Designing a nanobody against an HNH endonuclease

The target is an HNH endonuclease, or possibly one domain of it, and the binder is a 119-residue nanobody. Every structure and every conclusion about binding here comes from computation rather than measurement.

Target sequence: MIGECPLCHRWLPLERHHIFGGSCRRKSEQYGLVIGLCHWCHNEPPHGAHHNAQTALALHQYGQRKWMEEQGGTIDDFRREFGRNYL

Starting nanobody: QVQLQESGGGLVQAGGSLRLSCAASGSIAGIFVMGWYRQAPGKLRELVAAINLLGRPYYADSVKGRFTISRDNAKNTVYLQMNSLKAEDTAVYYCNASVIAGFLRINYWGQGTQVTVSS

Predicted structure:
């Protein structure tokens, strides 16, 4: 699917990025914490979410704030559900 | 759910400057991108500048070097500094905030502010 990448603003094919990966991948899907990123911003060095700690942290913090607002949860609620606090 | 309040428009002579502001309120945690669009009479609304939550900006070619977008995440406010204004910049400027849901962008819009550049 072609769309505007929210990280680089270019119109490119978008890939699904689960904001919380690994053991939390299913929870990201469950809560709709998935965003479309172009290949460059998703998985390409040096700026991609999988290759850049600053980008990854920003996306994790975005996902945590979004979850907390939507679920009415605290930081402790998020930590119980996702295993860590990113804020 | 997202409310956008714009300010800073007005009448200015060519070569002059204006600074637009837009504050977001409501359900703001999901906002990923904020920006400015403009629409002149008889023309389509066009993207002017955008900025994401990492502070990475985008500018339309017609405004590069003249306009600067910035974002204060603590105040949930985006600014557009417009320098070296030209008659072609005359338009209604709309603040935009985008919430990202998978591949979908959900856009919220301000009511618009008029910018008029006289020669």
């Amino acid at each position: 699917m072609i769309g505007e990448c929210p990280l680089c603003h270019r119109w490119l094919p978008l890939e699904r990025h689960h904001i919380f990966g690994g053991s939390c991948r299913r929870k990201s899907e469950q809560y709709g914490l998935v965003i479309g990123l172009c290949h460059w911003c998703h998985n390409e060095p040096p700026h991609g979410a999988h290759h850049n700690a600053q980008t990854a942290l920003a996306l994790h913090q975005y996902g945590q704030r979004k979850w907390m607002e939507e679920q009415g949860g605290t930081i402790d609620d998020f930590r119980r559900e996702f295993g860590r606090n990113y804020l | 759910q997202v409310q956008l309040q714009e300010s800073g428009g007005g009448l200015v002579q060519a070569g002059g400057s204006l600074r637009l502001s837009c504050a977001a309120s409501g359900s703001i945690a999901g906002i990923f991108v904020m920006g400015w669009y403009r629409q002149a009479p008889g023309k389509l609304r066009e993207l002017v500048a955008a900025i994401n939550l990492l502070g990475r900006p985008y500018y339309a070619d017609s405004v590069k070097g003249r306009f600067t977008i910035s974002r204060d995440n603590a105040k949930n406010t985006v600014y557009l500094q417009m320098n070296s204004l030209k008659a072609e910049d005359t338009a209604v400027y709309y603040c935009n905030a985008s919430v990202i849901a998978g591949f979908l962008r959900i856009n919220y819009w301000g009511q618009g502010t008029q910018v008029t550049v006289s020669s």

The target's site combines a helical face running from Thr55 to Glu70, strand residues including Glu4, His9, Arg16 and Val34 to Gly36, and loop residues Met1, Pro6, Leu7 and Leu14. Numbering is sequential along each chain, not by an antibody scheme. Each step mutates the parent sequence, meaning the best design so far, in its binding loops, CDR1 to CDR3.

Step 1. Does Ile28 to Thr reduce affinity for the target?

Prediction: No, affinity seems steady. This CDR1 residue hydrogen-bonds to target Glu69 through its backbone, which Thr does equally well. The parent sequence stays.

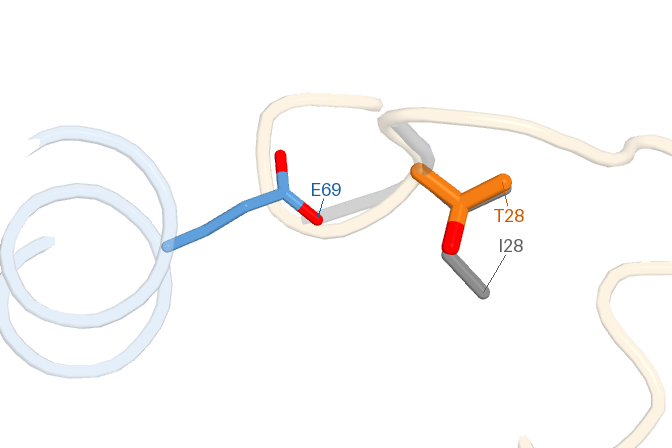
Ile28 to Thr beside Glu69, with the old side chain gray, the new one orange and target residues blue. Dashes in these pictures mark polar contacts in a single prediction; a bond that most other predictions lack is treated as absent in the text.

Step 2. With Val33 to Ile and Phe103 to Ile, does the variant retain, exceed or fall short of the parent's binding?

Prediction: It falls far short and is dropped. In CDR1, Ile33 keeps Val's contacts with target Pro6 and His9. In CDR3, Phe103 lay across target Met1, Leu14, Glu15, Arg16 and Gly36, whereas Ile reaches only Gly36. CDR2 also loses contacts with target Ala58 and Leu7. Neither mutation can be blamed alone.

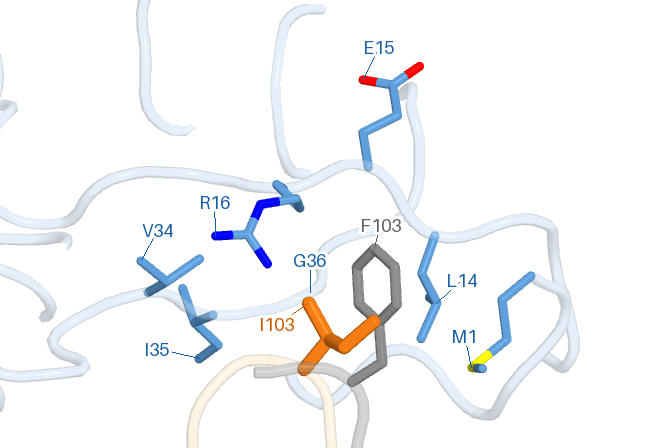
Phe103 to Ile with target Met1, Leu14 to Arg16 and Val34 to Gly36.

Step 3. What happens to binding if we introduce Arg56 to Phe?

Prediction: Binding stays put. This CDR2 residue loses its hydrogen bond to the backbone of target Leu7 but keeps its own backbone bond to His9, while binder Ile100 gains one to target Tyr62. Arg seems dispensable, though the parent sequence stays.

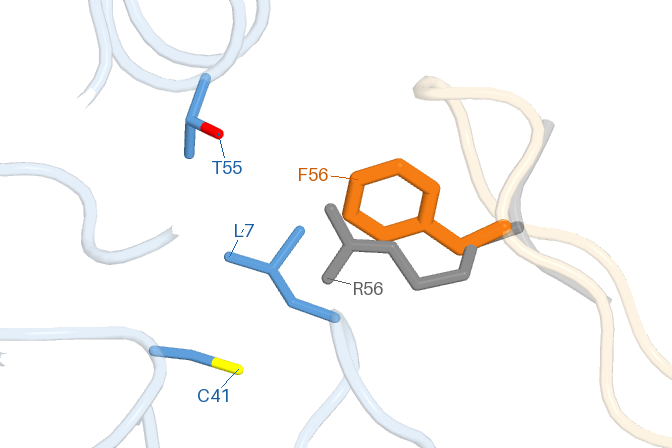
Arg56 to Phe with target Leu7, Cys41 and Thr55.

Step 4. Should we worry about Arg56 to Thr?

Prediction: No, it should enhance binding. Like Phe, Thr gives up the bond to target Leu7 and keeps the backbone bond to His9, so contacts do not explain the gain. A small polar side chain may simply fit more easily. Thr56 enters the parent sequence.

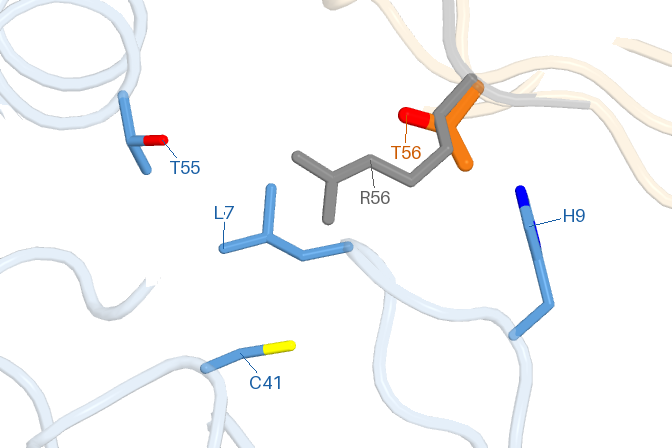
Arg56 to Thr with target Leu7, His9, Cys41 and Thr55.

Step 5. After Leu54 to Phe, how well does the nanobody bind?

Prediction: Probably less well. Leu54 in CDR2 nestles against target Leu7, Thr55 and Ala58. Phe trades Thr55 for Leu59, and its larger, flat ring may suit this hydrophobic spot less well. Leu stays.

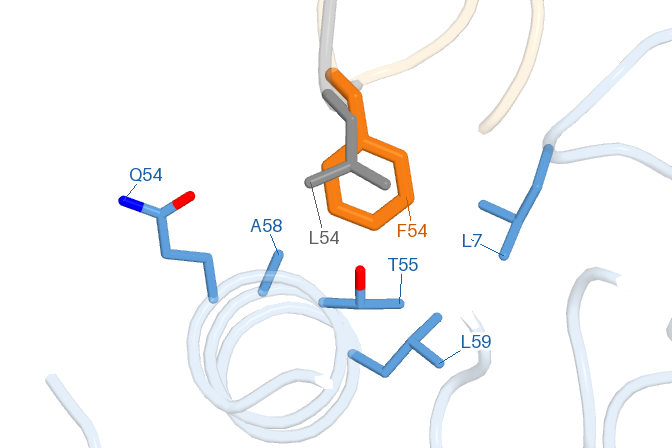
Leu54 to Phe with target Leu7, Gln54, Thr55, Ala58 and Leu59.

Step 6. Is Ser27 to Tyr tolerated without loss of affinity?

Prediction: No, some affinity is lost. Ser27 in CDR1 only grazes target Glu69, while Tyr rests against Glu69 and Glu70 and hydrogen-bonds to the latter. However, binder Ile28 and Ala29 lose their backbone bonds to Glu69, apparently a poor exchange. Ser stays.

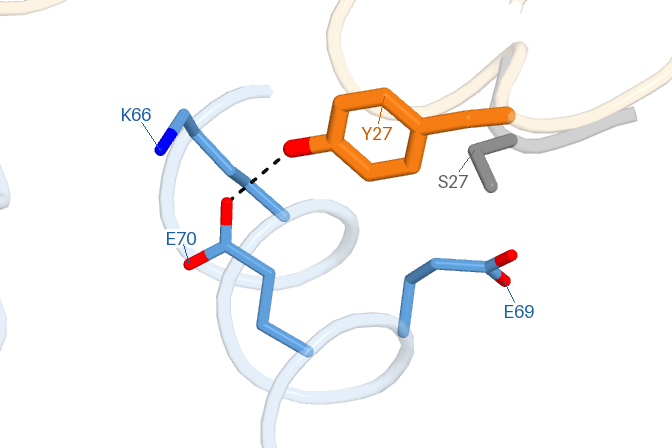
Ser27 to Tyr with target Lys66, Glu69 and Glu70.

Step 7. Do Gly30 to Ser and Phe103 to Leu reduce affinity?

Prediction: No, affinity seems unchanged. Ser30 in CDR1 keeps the backbone bond to target Tyr62 and adds a hydrogen bond to Lys66. Leu103 holds target Met1, Leu14 and Arg16 but releases Glu15 and Gly36. The effects may cancel or both be small. Neither mutation is kept.

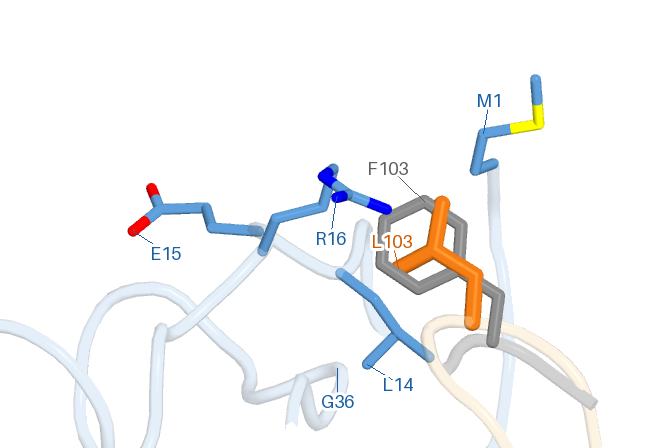
Phe103 to Leu with target Met1, Leu14 to Arg16 and Gly36.

Step 8. How does a variant with Val99 to Tyr and Phe103 to Ile compare with the parent sequence?

Prediction: It exceeds the parent's binding, and both mutations are kept. Val99 in CDR3 had no stable contact, but the longer Tyr lies against target Lys66 and hydrogen-bonds to Glu70. Binder Ile100 also gains packing against target Tyr62. Of Phe's contacts, Ile103 retains only Arg16. Tyr is a plausible source of the gain, but is not tested alone. Evidently Ile103, also present in step 2, is not always harmful.

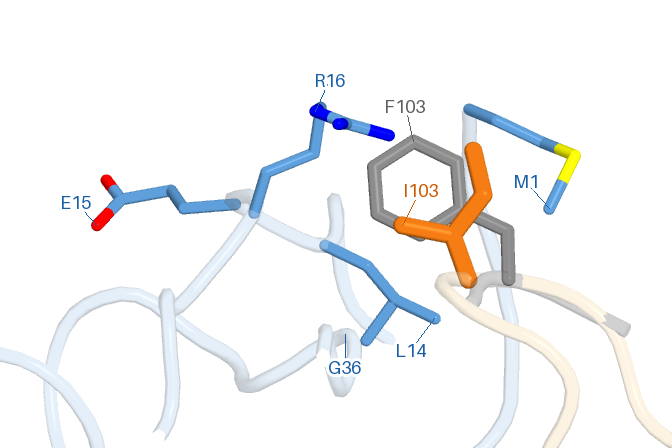
Phe103 to Ile with target Met1, Leu14 to Arg16 and Gly36.

Step 9. Suppose we introduce Tyr58 to Val. What happens to binding?

Prediction: Binding decreases sharply. Tyr58 in CDR2 leans on target His9, while the shorter Val finds no lasting contact and the nanobody shifts position. Binder Ala29 moves from target Arg65 and Glu69 to Lys66, and binder Phe32 leaves target Leu7. Binder Leu53 gains contacts with target Leu7 and Ala58, apparently without compensating. The parent sequence stays.

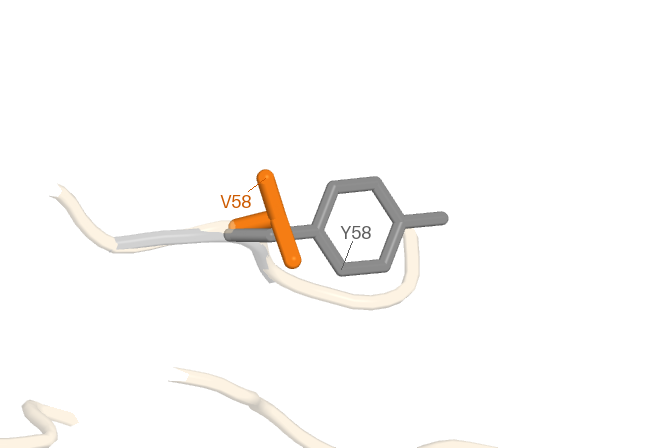
Tyr58 to Val, with the old binder laid onto the new pose and no target residue close enough to draw.

Step 10. Is Gly102 to Lys cause for concern?

Prediction: Yes, binding should worsen. Gly102 in CDR3 pairs backbone to backbone with target Val34 and Gly36. Lys loses this pairing and touches target Gly32 instead, while binder Ile100 leaves target Tyr62. Its positive charge may be unwelcome near target Arg16. Gly stays.

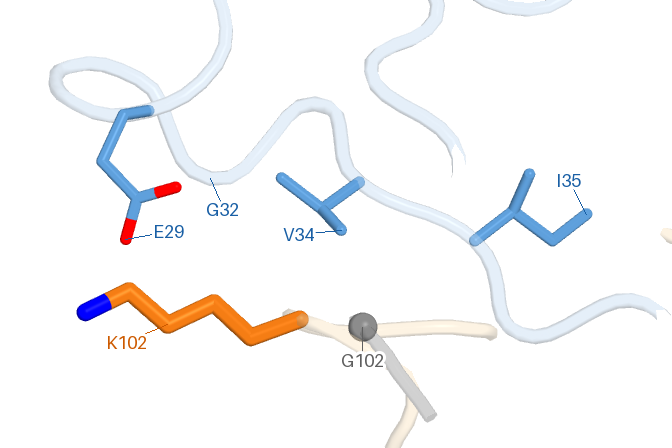
Gly102 to Lys with target Glu29, Gly32, Val34 and Ile35.

Step 11. After Tyr58 to Val and Ala101 to Arg, how well does the nanobody bind?

Prediction: Probably better than before. This time Val58 preserves the contact with target His9. Since Val58 alone fared much worse on the same parent, Arg101 in CDR3 appears to make the difference. Like Ala, however, it has no stable target contact, so the mechanism is unclear. Both mutations enter the parent sequence.

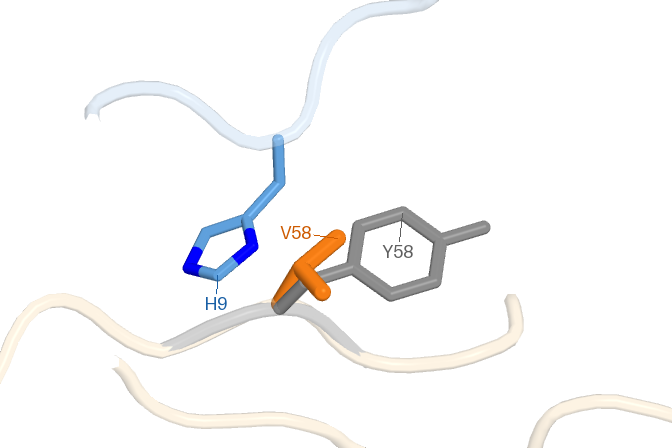
Tyr58 to Val beside target His9.

Step 12. Is Ala29 to Ser tolerated without loss of affinity?

Prediction: Yes, with affinity about the same. In CDR1, Ser keeps Ala's packing against target Arg65 and Glu69 and its backbone bond to Glu69. Its hydroxyl adds another bond to Glu69, perhaps worth little because water competes for it. Ala stays.

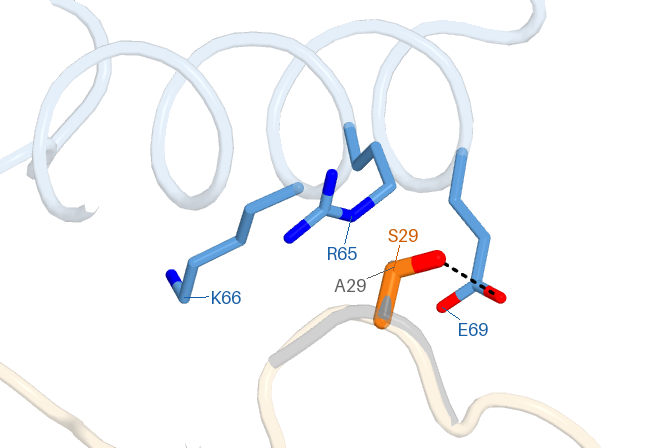
Ala29 to Ser with target Arg65, Lys66 and Glu69.

Step 13. Do Ser27 to Gly and Leu53 to His reduce affinity?

Prediction: Yes, affinity seems to drop steeply, and the nanobody cannot be placed reliably on the target. Ser27 only brushed target Glu69, while Leu53 in CDR2 sat against Tyr62. Polar His may disrupt that hydrophobic contact, or Gly may loosen CDR1, but these possibilities cannot be separated. Neither mutation is kept.

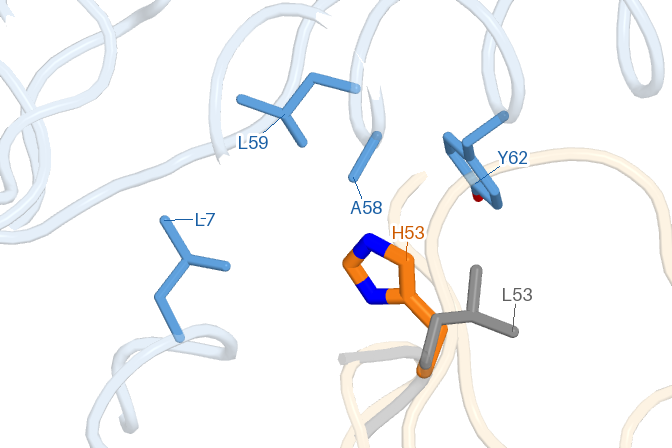
Leu53 to His, laid onto the earlier design's pose, with target Leu7, Ala58, Leu59 and Tyr62.

Step 14. With Asn52 to Asp and Tyr99 to Phe, is the parent's binding retained, exceeded or missed?

Prediction: It is missed by a wide margin, and the variant is dropped. Asn52 in CDR2 hydrogen-bonds to the backbone of target Pro6 and Leu7, whereas Asp, lacking the amide donor, hardly reaches them. Phe99, without a hydroxyl, loses target Glu70 and also Lys66. Binder Leu54, Thr56 and Arg105 lose contacts too. Either mutation could be responsible.

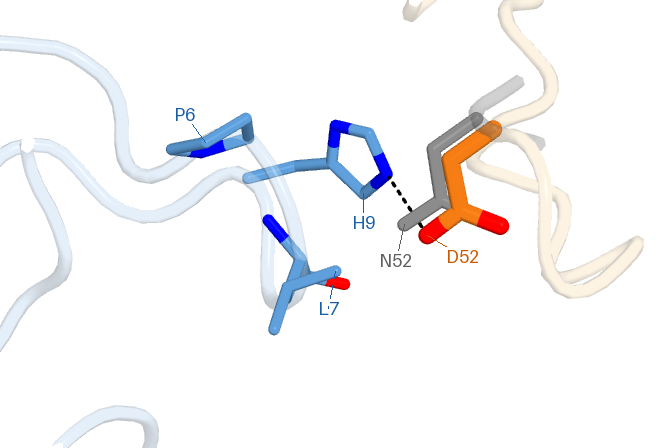
Asn52 to Asp with target Pro6, Leu7 and His9.

Step 15. What happens to binding with Phe32 to Trp and Leu104 to Pro?

Prediction: Binding decreases. Phe32 in CDR1 sits among target Pro6, Leu7, Ile35, Leu59 and Tyr62. Trp adds a bond to the Pro6 backbone but loses Ile35. In CDR3, Pro104 largely gives up Leu's contact with target Met1. Binder Leu54 also leaves target Leu7, and Gly102 loses its bond to target Gly36. Trp's bulk or Pro's rigidity could be the cause, and neither is kept.

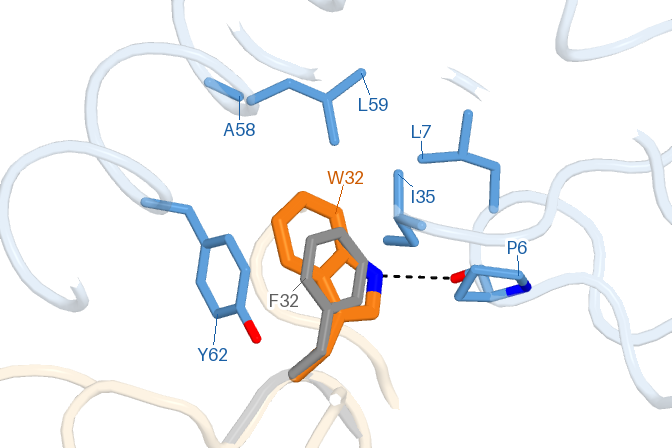
Phe32 to Trp with target Pro6, Leu7, Ile35, Ala58, Leu59 and Tyr62.

Step 16. Should we worry about Gly102 to Asp?

Prediction: No, it seems to leave binding alone. Asp preserves the backbone pairing with target Val34 and Gly36, packs against Val34 and forms a salt bridge with Arg16, although binder Ile103 loses target Gly36. A side chain evidently can fit here, so Lys may have suffered from its charge or length. The parent sequence stays.

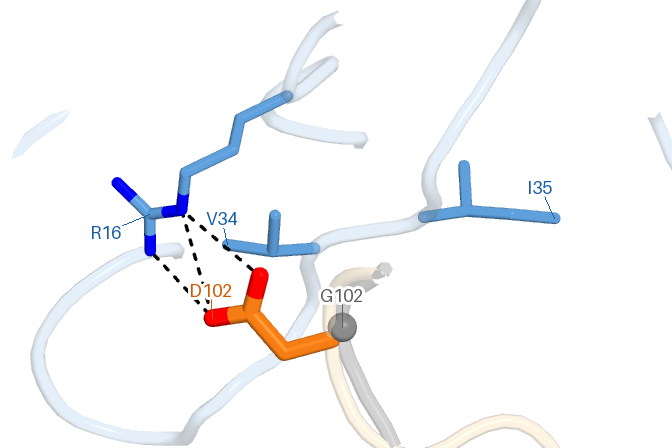
Gly102 to Asp with target Arg16, Val34 and Ile35.

The best design is that of step 11, carrying Arg56 to Thr, Tyr58 to Val, Val99 to Tyr, Ala101 to Arg and Phe103 to Ile. It is predicted to bind far better than the starting nanobody, with a confidently modelled interface.

Final sequence: QVQLQESGGGLVQAGGSLRLSCAASGSIAGIFVMGWYRQAPGKLRELVAAINLLGTPVYADSVKGRFTISRDNAKNTVYLQMNSLKAEDTAVYYCNASYIRGILRINYWGQGTQVTVSS

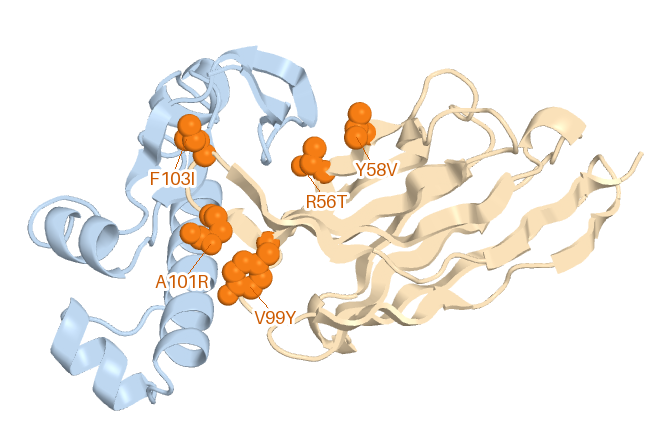
The final complex, with the target pale blue, the binder pale orange and side chains that differ from the start as orange spheres.

For this target, the predictions favor a hydrophobic center, with binder Phe32, Val33, Leu53, Leu54 and Ile100 covering the patch around target Pro6, Leu7, Ile35 and Tyr62. Backbone hydrogen bonds surround it, from binder positions 28 to 30 to target Glu69 and Tyr62, from position 56 to target His9, and from position 102 to target Val34 and Gly36. Small residues suit positions 29 and 30, Thr suits 56, and Gly or Asp suits 102.

The favored design also uses Asn52 to bond to the target's backbone, Tyr99 to reach target Lys66 and Glu70, and Arg105 to form a salt bridge with target Glu4. Hydrophobic residues at 103 and 104 cover target Met1, and Val58 is favored only alongside Arg101. The predictions argue against Tyr at 27, Phe at 54 and Lys at 102, and advise caution with the pairs from steps 2, 13, 14 and 15. Above all, they disfavor new side-chain contacts that come at the expense of backbone hydrogen bonds.